# Reading a minibinder's interface with ACR, one change at a time

Our target is ACR, a COG1399 protein from Prevotellaceae; the sequence here may be just one domain of it. The site combines several helices with neighbouring loops, and it mixes acidic side chains with hydrophobic ones.

The target sequence: MGSSEVYKIDLKALEQGQNVLEFDFDDAFFQSLETAEVQHGRLHTTVTVNRTDDYFDLDFHTVGSVVVPCDLCLDDMDQPIEADCRMAAKFGESYSEEDDLVTVAEEEGILDIAWFVYESIELNIPIKHVHAPGKCNPAMISMLEAHSATRSSGDEDENAVDPRWEALSDLRLEE

We start from this 70-residue minibinder: QKPMTITEQLKEVLKEMNAEFEAQLKELAASGSNYGEEAADLRVNFRRSKQDLIREFREKRKSRRRERQQ

Modelled complex:
């Protein structure tokens, strides 16, 4: 397709038994995706492929970081990522995705792993992320340390509930 | 006409979701006050919705497996 073959595995070329492959994901990878949030990152993925005849068990282990905005101060922060993902593939007549199994046309024998790795990365980004201690507003850090079990009410200049975000929290594009 | 895979369906929905998110950020910037705080809230909600959607589509893949086991 127009994408690099960097994130593709030639399943036909793999040996029976264990194969280990390694891939690097960088800014270009994220910038090629149609996503609004993550545009920068550096991660390394180790793929262990266990081939039995024409059946492939794949284990992905991804370690690295992505750049995300801090949800308290809005400045960029490095978010560490460690993600694991498993899938299976086999040869068949045509491409399909069924039962946690990807069937690849035997004539082609190519599996593109980029999207599956992206999914695992995305699911391991915390919903709310903030800078490490000492990197944000000291008043915010003091509040968190004093109330480790519960949140207290914040500044009197700010209402505790903003009705505008309640409407936005129901954002669903498929309906 | 070839049916879309679960992955292709997810990509299409995420593309639409991303476009709507960008439109809402743009609208928020045009409205003026408290942009920083409101943008942070919008991003958290967008991120939650995106992850929920990815999990939903992963469950769609798994549902075919349960049908065969019966």

Every structure and outcome you will meet is a prediction, with no binding measurement behind it.

The binder has two helices. The first touches the target's W115 and A36, while the second runs along the target's E119, E122, L123 and I127. Each variant makes one change to the binder and is compared with the parent, the best design up to that point.

## 1. Q51M

We begin in the binder's second helix with Q51M, which ranks worse. Glutamine hydrogen-bonds to the backbone of the target's E122 and I125 while resting against L123 and I127. Methionine keeps the packing but has no amide to make those bonds, which probably explains the drop.

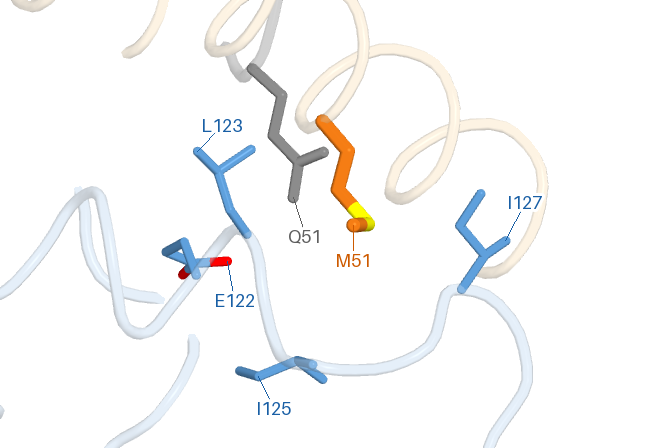
Q51M beside the target's E122, L123, I125 and I127, with the old side chain in gray, the new one in orange and target residues in blue. Here and below, any dashes link polar atoms that lie close in one sampled model; a bond that most other predictions lack is treated as absent in the text.

## 2. R47W

With R47W, one turn earlier, predicted binding is far weaker. Arginine forms salt bridges with the target's E37 and D71, and hydrogen-bonds to H129 and the backbone of I127. Tryptophan lies against target residues including V38, V68 and I125, and the whole pose shifts. Apparently a large ring cannot stand in for that charged network.

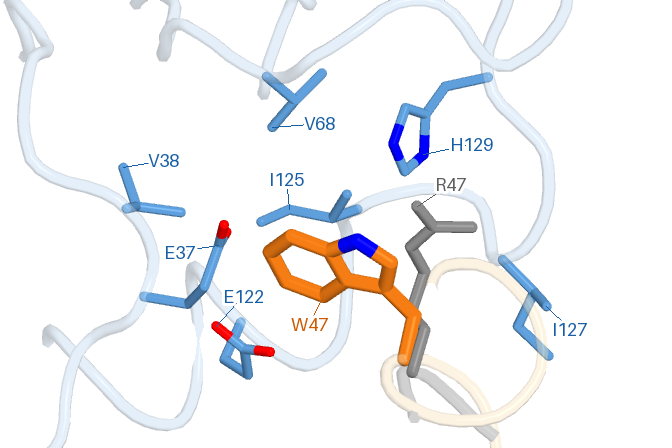
R47W with the target's E37, V38, V68, I125, I127 and H129, the old binder overlaid on the new pose.

## 3. I54M

Next comes I54M, also in the second helix, and it ranks about level with the parent. Both side chains sit against the target's E119, E122 and L123, so a flexible hydrophobic residue seems able to do the branched one's job.

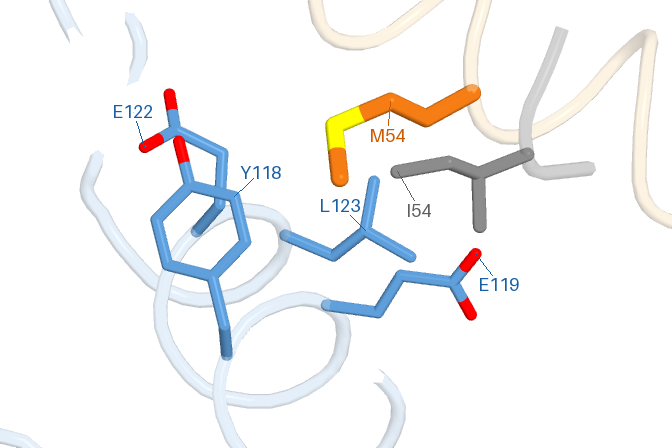
I54M near the target's Y118, E119, E122 and L123.

## 4. R68E

In the binder's tail, R68E has essentially no predicted effect. A salt bridge with the target's E98 gives way to two negative charges close together. We might expect a penalty, but perhaps a mobile tail contributes little either way.

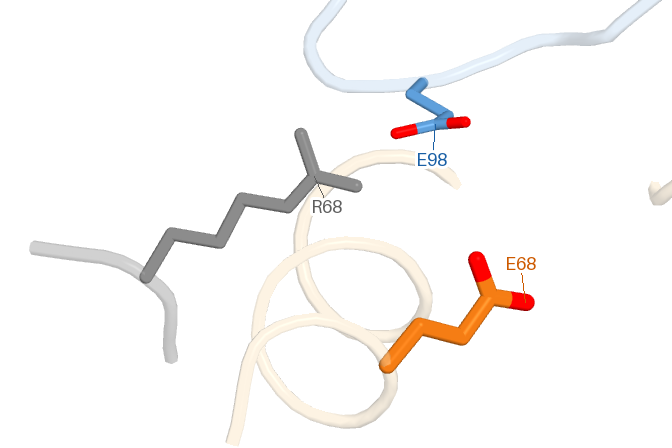
R68E and the target's E98, with the old binder superimposed on the new pose.

## 5. R68N

At the same position, R68N leaves the ranking about where it is. Asparagine makes no lasting contact with the target. Positive, negative and neutral residues all fare alike here, suggesting that the bridge to the target's E98 is dispensable.

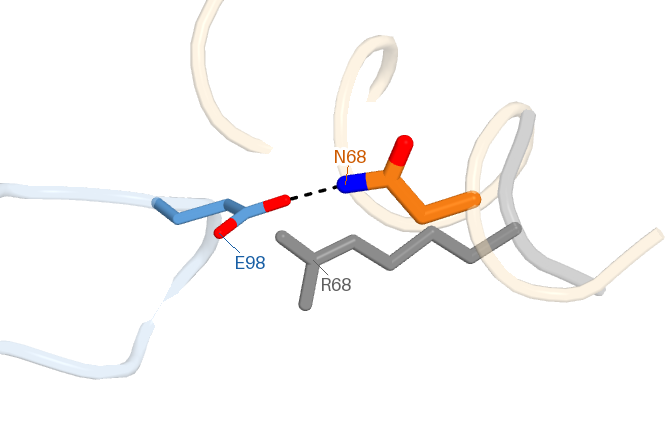
R68N near the target's E98, the old binder overlaid on the new pose.

## 6. Q51W

For Q51W, the predicted effect is negative. Tryptophan still leans on the target's L123 and I127, and even hydrogen-bonds to the backbone of L123. But glutamine's bonds to E122 and I125 are gone, as is some packing by the binder's K50 and R55. A hydrogen bond to a different partner does not seem to compensate.

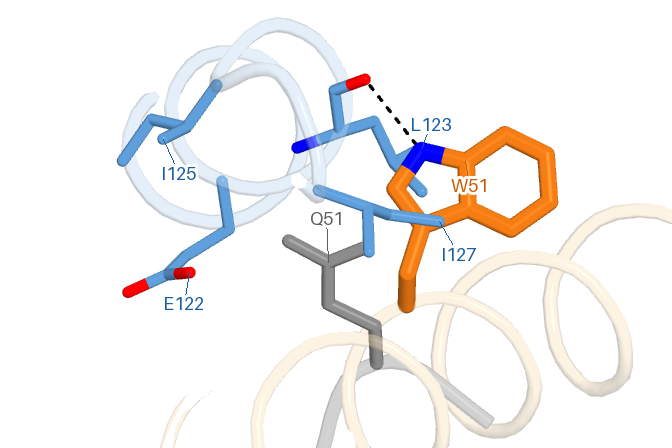
Q51W among the target's E122, L123, I125 and I127.

## 7. Q24V

Over in the first helix, Q24V ranks much like the parent. Glutamine has no stable partner on the target, whereas valine touches the target's R164. Other contacts come and go, with no net benefit.

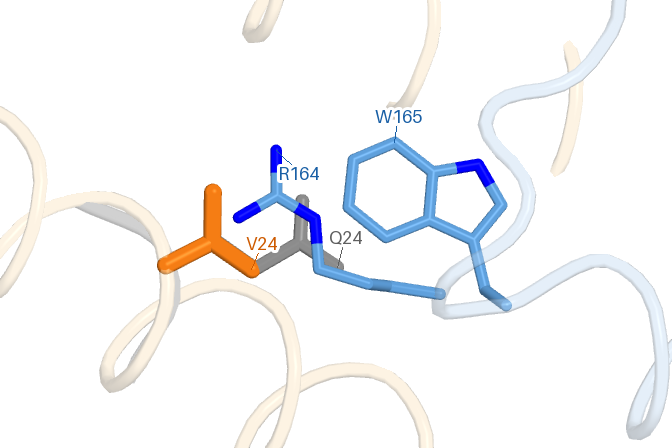
Q24V near the target's R164 and W165, with the old binder laid over the new pose.

## 8. N18W

Staying in that helix, N18W is expected neither to help nor to hurt. Asparagine touches the target's A36 and hydrogen-bonds to its backbone. Tryptophan gives up the bond and spreads across T35, A36 and E37 of the same loop, so broader packing may offset the loss.

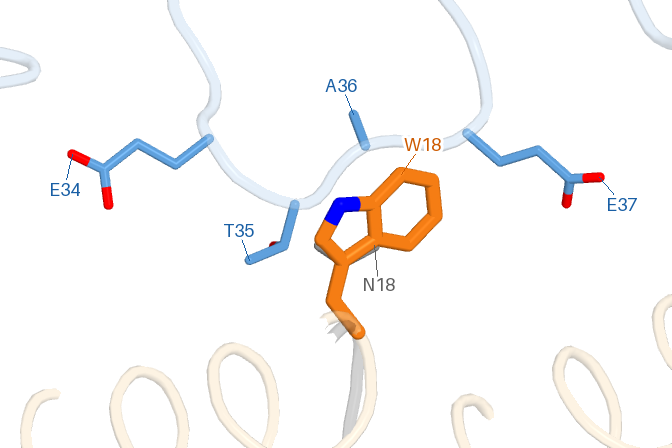
N18W along the target's E34, T35, A36 and E37, the old binder superimposed on the new pose.

## 9. I54V

Back in the second helix, I54V ranks lower. Valine is only one carbon smaller than isoleucine, yet it keeps just the target's L123 and loses E119 and E122. Since methionine is tolerated, reach looks more important than branching.

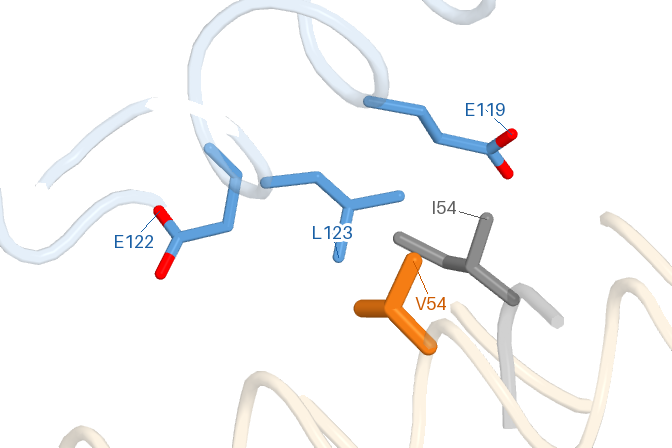
I54V facing the target's E119, E122 and L123.

## 10. I54D

The change I54D ranks far worse. No reliable binding pose emerges, so we cannot assign contacts to the aspartate. Isoleucine's neighbours suggest a reason: a short, negative side chain would fit badly between the target's acidic E119 and E122 and its hydrophobic L123.

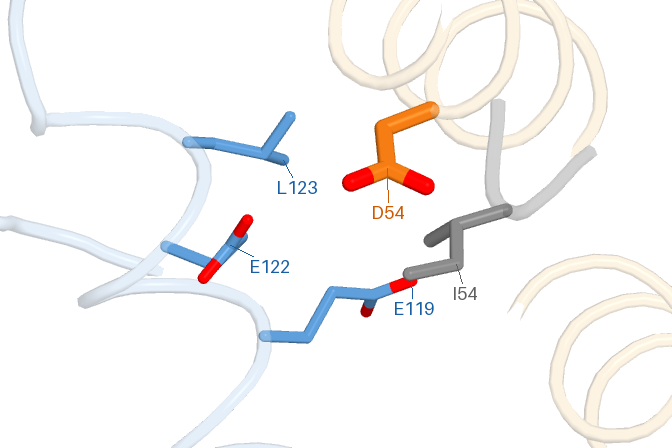
I54D with the target's E119, E122 and L123.

## 11. T5P

Near the binder's N-terminus, T5P leaves predicted binding about the same. Threonine rests on the target's Y95 and E97, and proline retains only E97. This loop position apparently accepts a rigid residue and can spare the tyrosine contact.

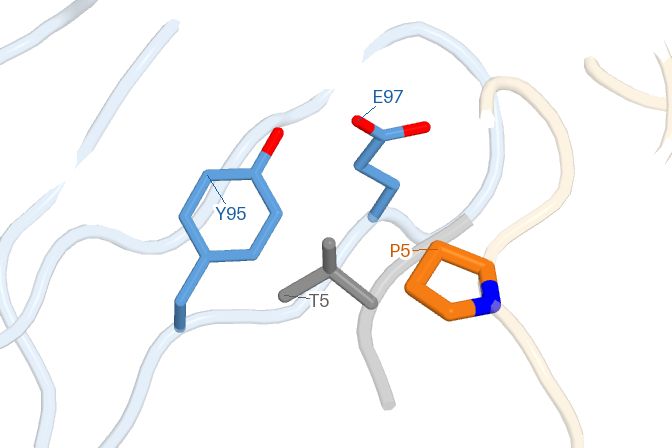
T5P beside the target's Y95 and E97.

## 12. Q51L

Now take Q51L, which is expected to hurt. Like methionine, leucine keeps the packing against the target's L123 and I127 but cannot hydrogen-bond to the backbone of E122 or I125. Again the binder's K50 stops packing against the target's E122. Hydrophobic contact alone appears insufficient here.

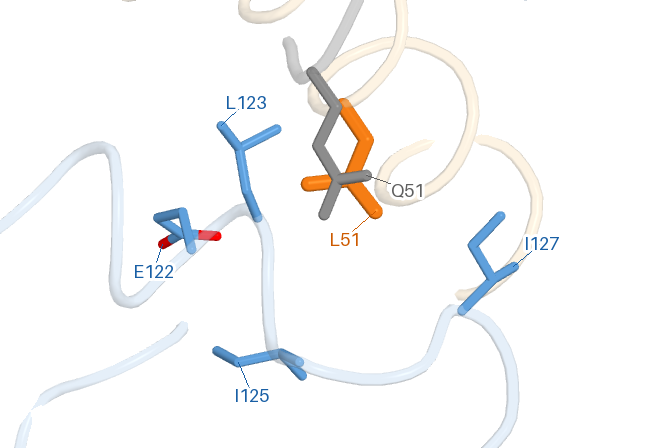
Q51L next to the target's E122, L123, I125 and I127.

## 13. G36I

Toward the start of the second helix, G36I ranks better. Glycine only grazes the target's L74, whereas isoleucine settles against C73, L74, M140 and M143. The binder's Y35 and A40 also pick up contacts, with the target's L74 and D71 respectively. The likely gain is the covering of a hydrophobic patch, and replacing glycine may also steady the helix. We carry G36I forward in the new parent.

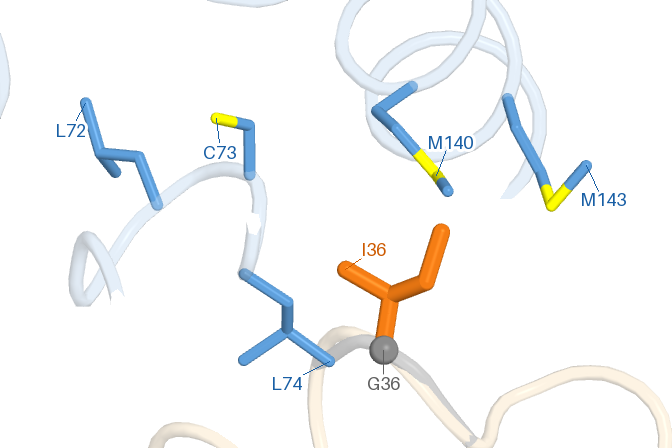
G36I with the target's L72, C73, L74, M140 and M143, the old binder overlaid on the new pose.

## 14. Q51A

On this new parent, Q51A weakens predicted binding. Alanine loses the bonds to the target's E122 and I125 backbone and hardly reaches L123 or I127. Farther along the helix, the binder's I36, A40 and V44 lose contacts too. Large or small, every replacement tried at position 51 lacks glutamine's backbone bonds, which points to them as the common cause.

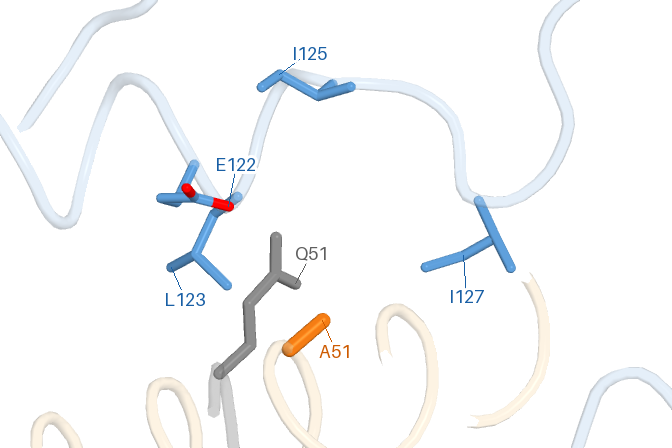
Q51A opposite the target's E122, L123, I125 and I127.

## 15. R58Q

For R58Q, later in the second helix, the predicted effect is positive. In the starting design this arginine forms a salt bridge with the target's E119, but in the current parent it only lies against L123. Glutamine hydrogen-bonds to E119, and the binder's R61 gains packing on the target's F116. The shorter, neutral side chain may simply fit this spot better. R58Q joins G36I in the parent.

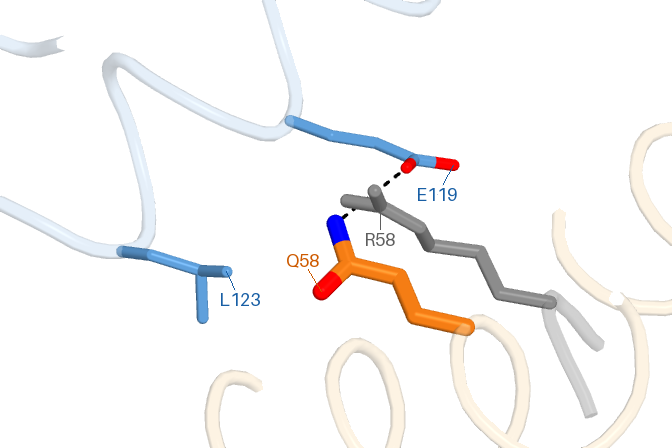
R58Q beside the target's E119 and L123.

## 16. R48Q

With R48Q, in the same helix, the ranking holds about steady. Both residues rest against the target's I127, so the positive charge seems unnecessary. The binder's A40 and R43 lose contacts without an evident cost, and the parent stays as it is.

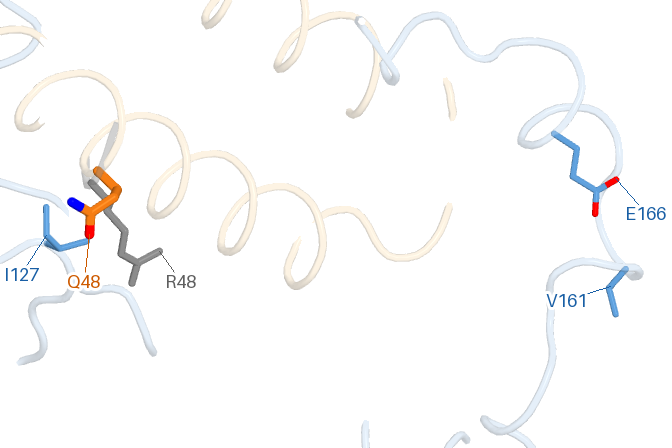
R48Q near the target's I127, V161 and E166.

## What this target wants

The best design carries G36I and R58Q. It ranks higher than the start, and its interface is predicted with confidence.

Its sequence: QKPMTITEQLKEVLKEMNAEFEAQLKELAASGSNYIEEAADLRVNFRRSKQDLIREFQEKRKSRRRERQQ

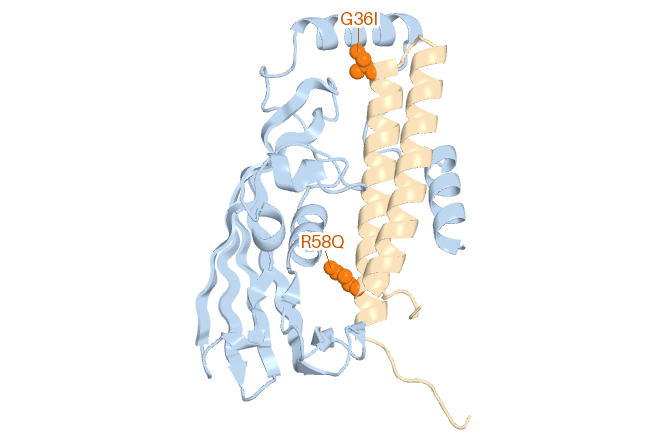
The final complex, with the target in pale blue, the binder in pale orange and the side chains that differ from the start as orange spheres.

The predictions favor a second helix with precise polar contacts flanked by hydrophobic ones. Keep the binder's R47 for the target's D71, H129 and I127 backbone, and its Q51 for the backbone of the target's E122 and I125. Give position 54 a hydrophobic side chain long enough to span the target's E119, E122 and L123, such as isoleucine or methionine. Position 36 favors isoleucine over glycine against the target's L74, M140 and M143, and position 58 favors glutamine over arginine beside the target's E119.

Binder positions 5, 18, 24, 48 and 68 tolerate the changes tried, while the first helix's packing on the target's W115 remains untested. The predictions argue against tryptophan at 47, trading the amide at 51 for a hydrophobic group, and shortening the side chain at 54, above all to an acidic one.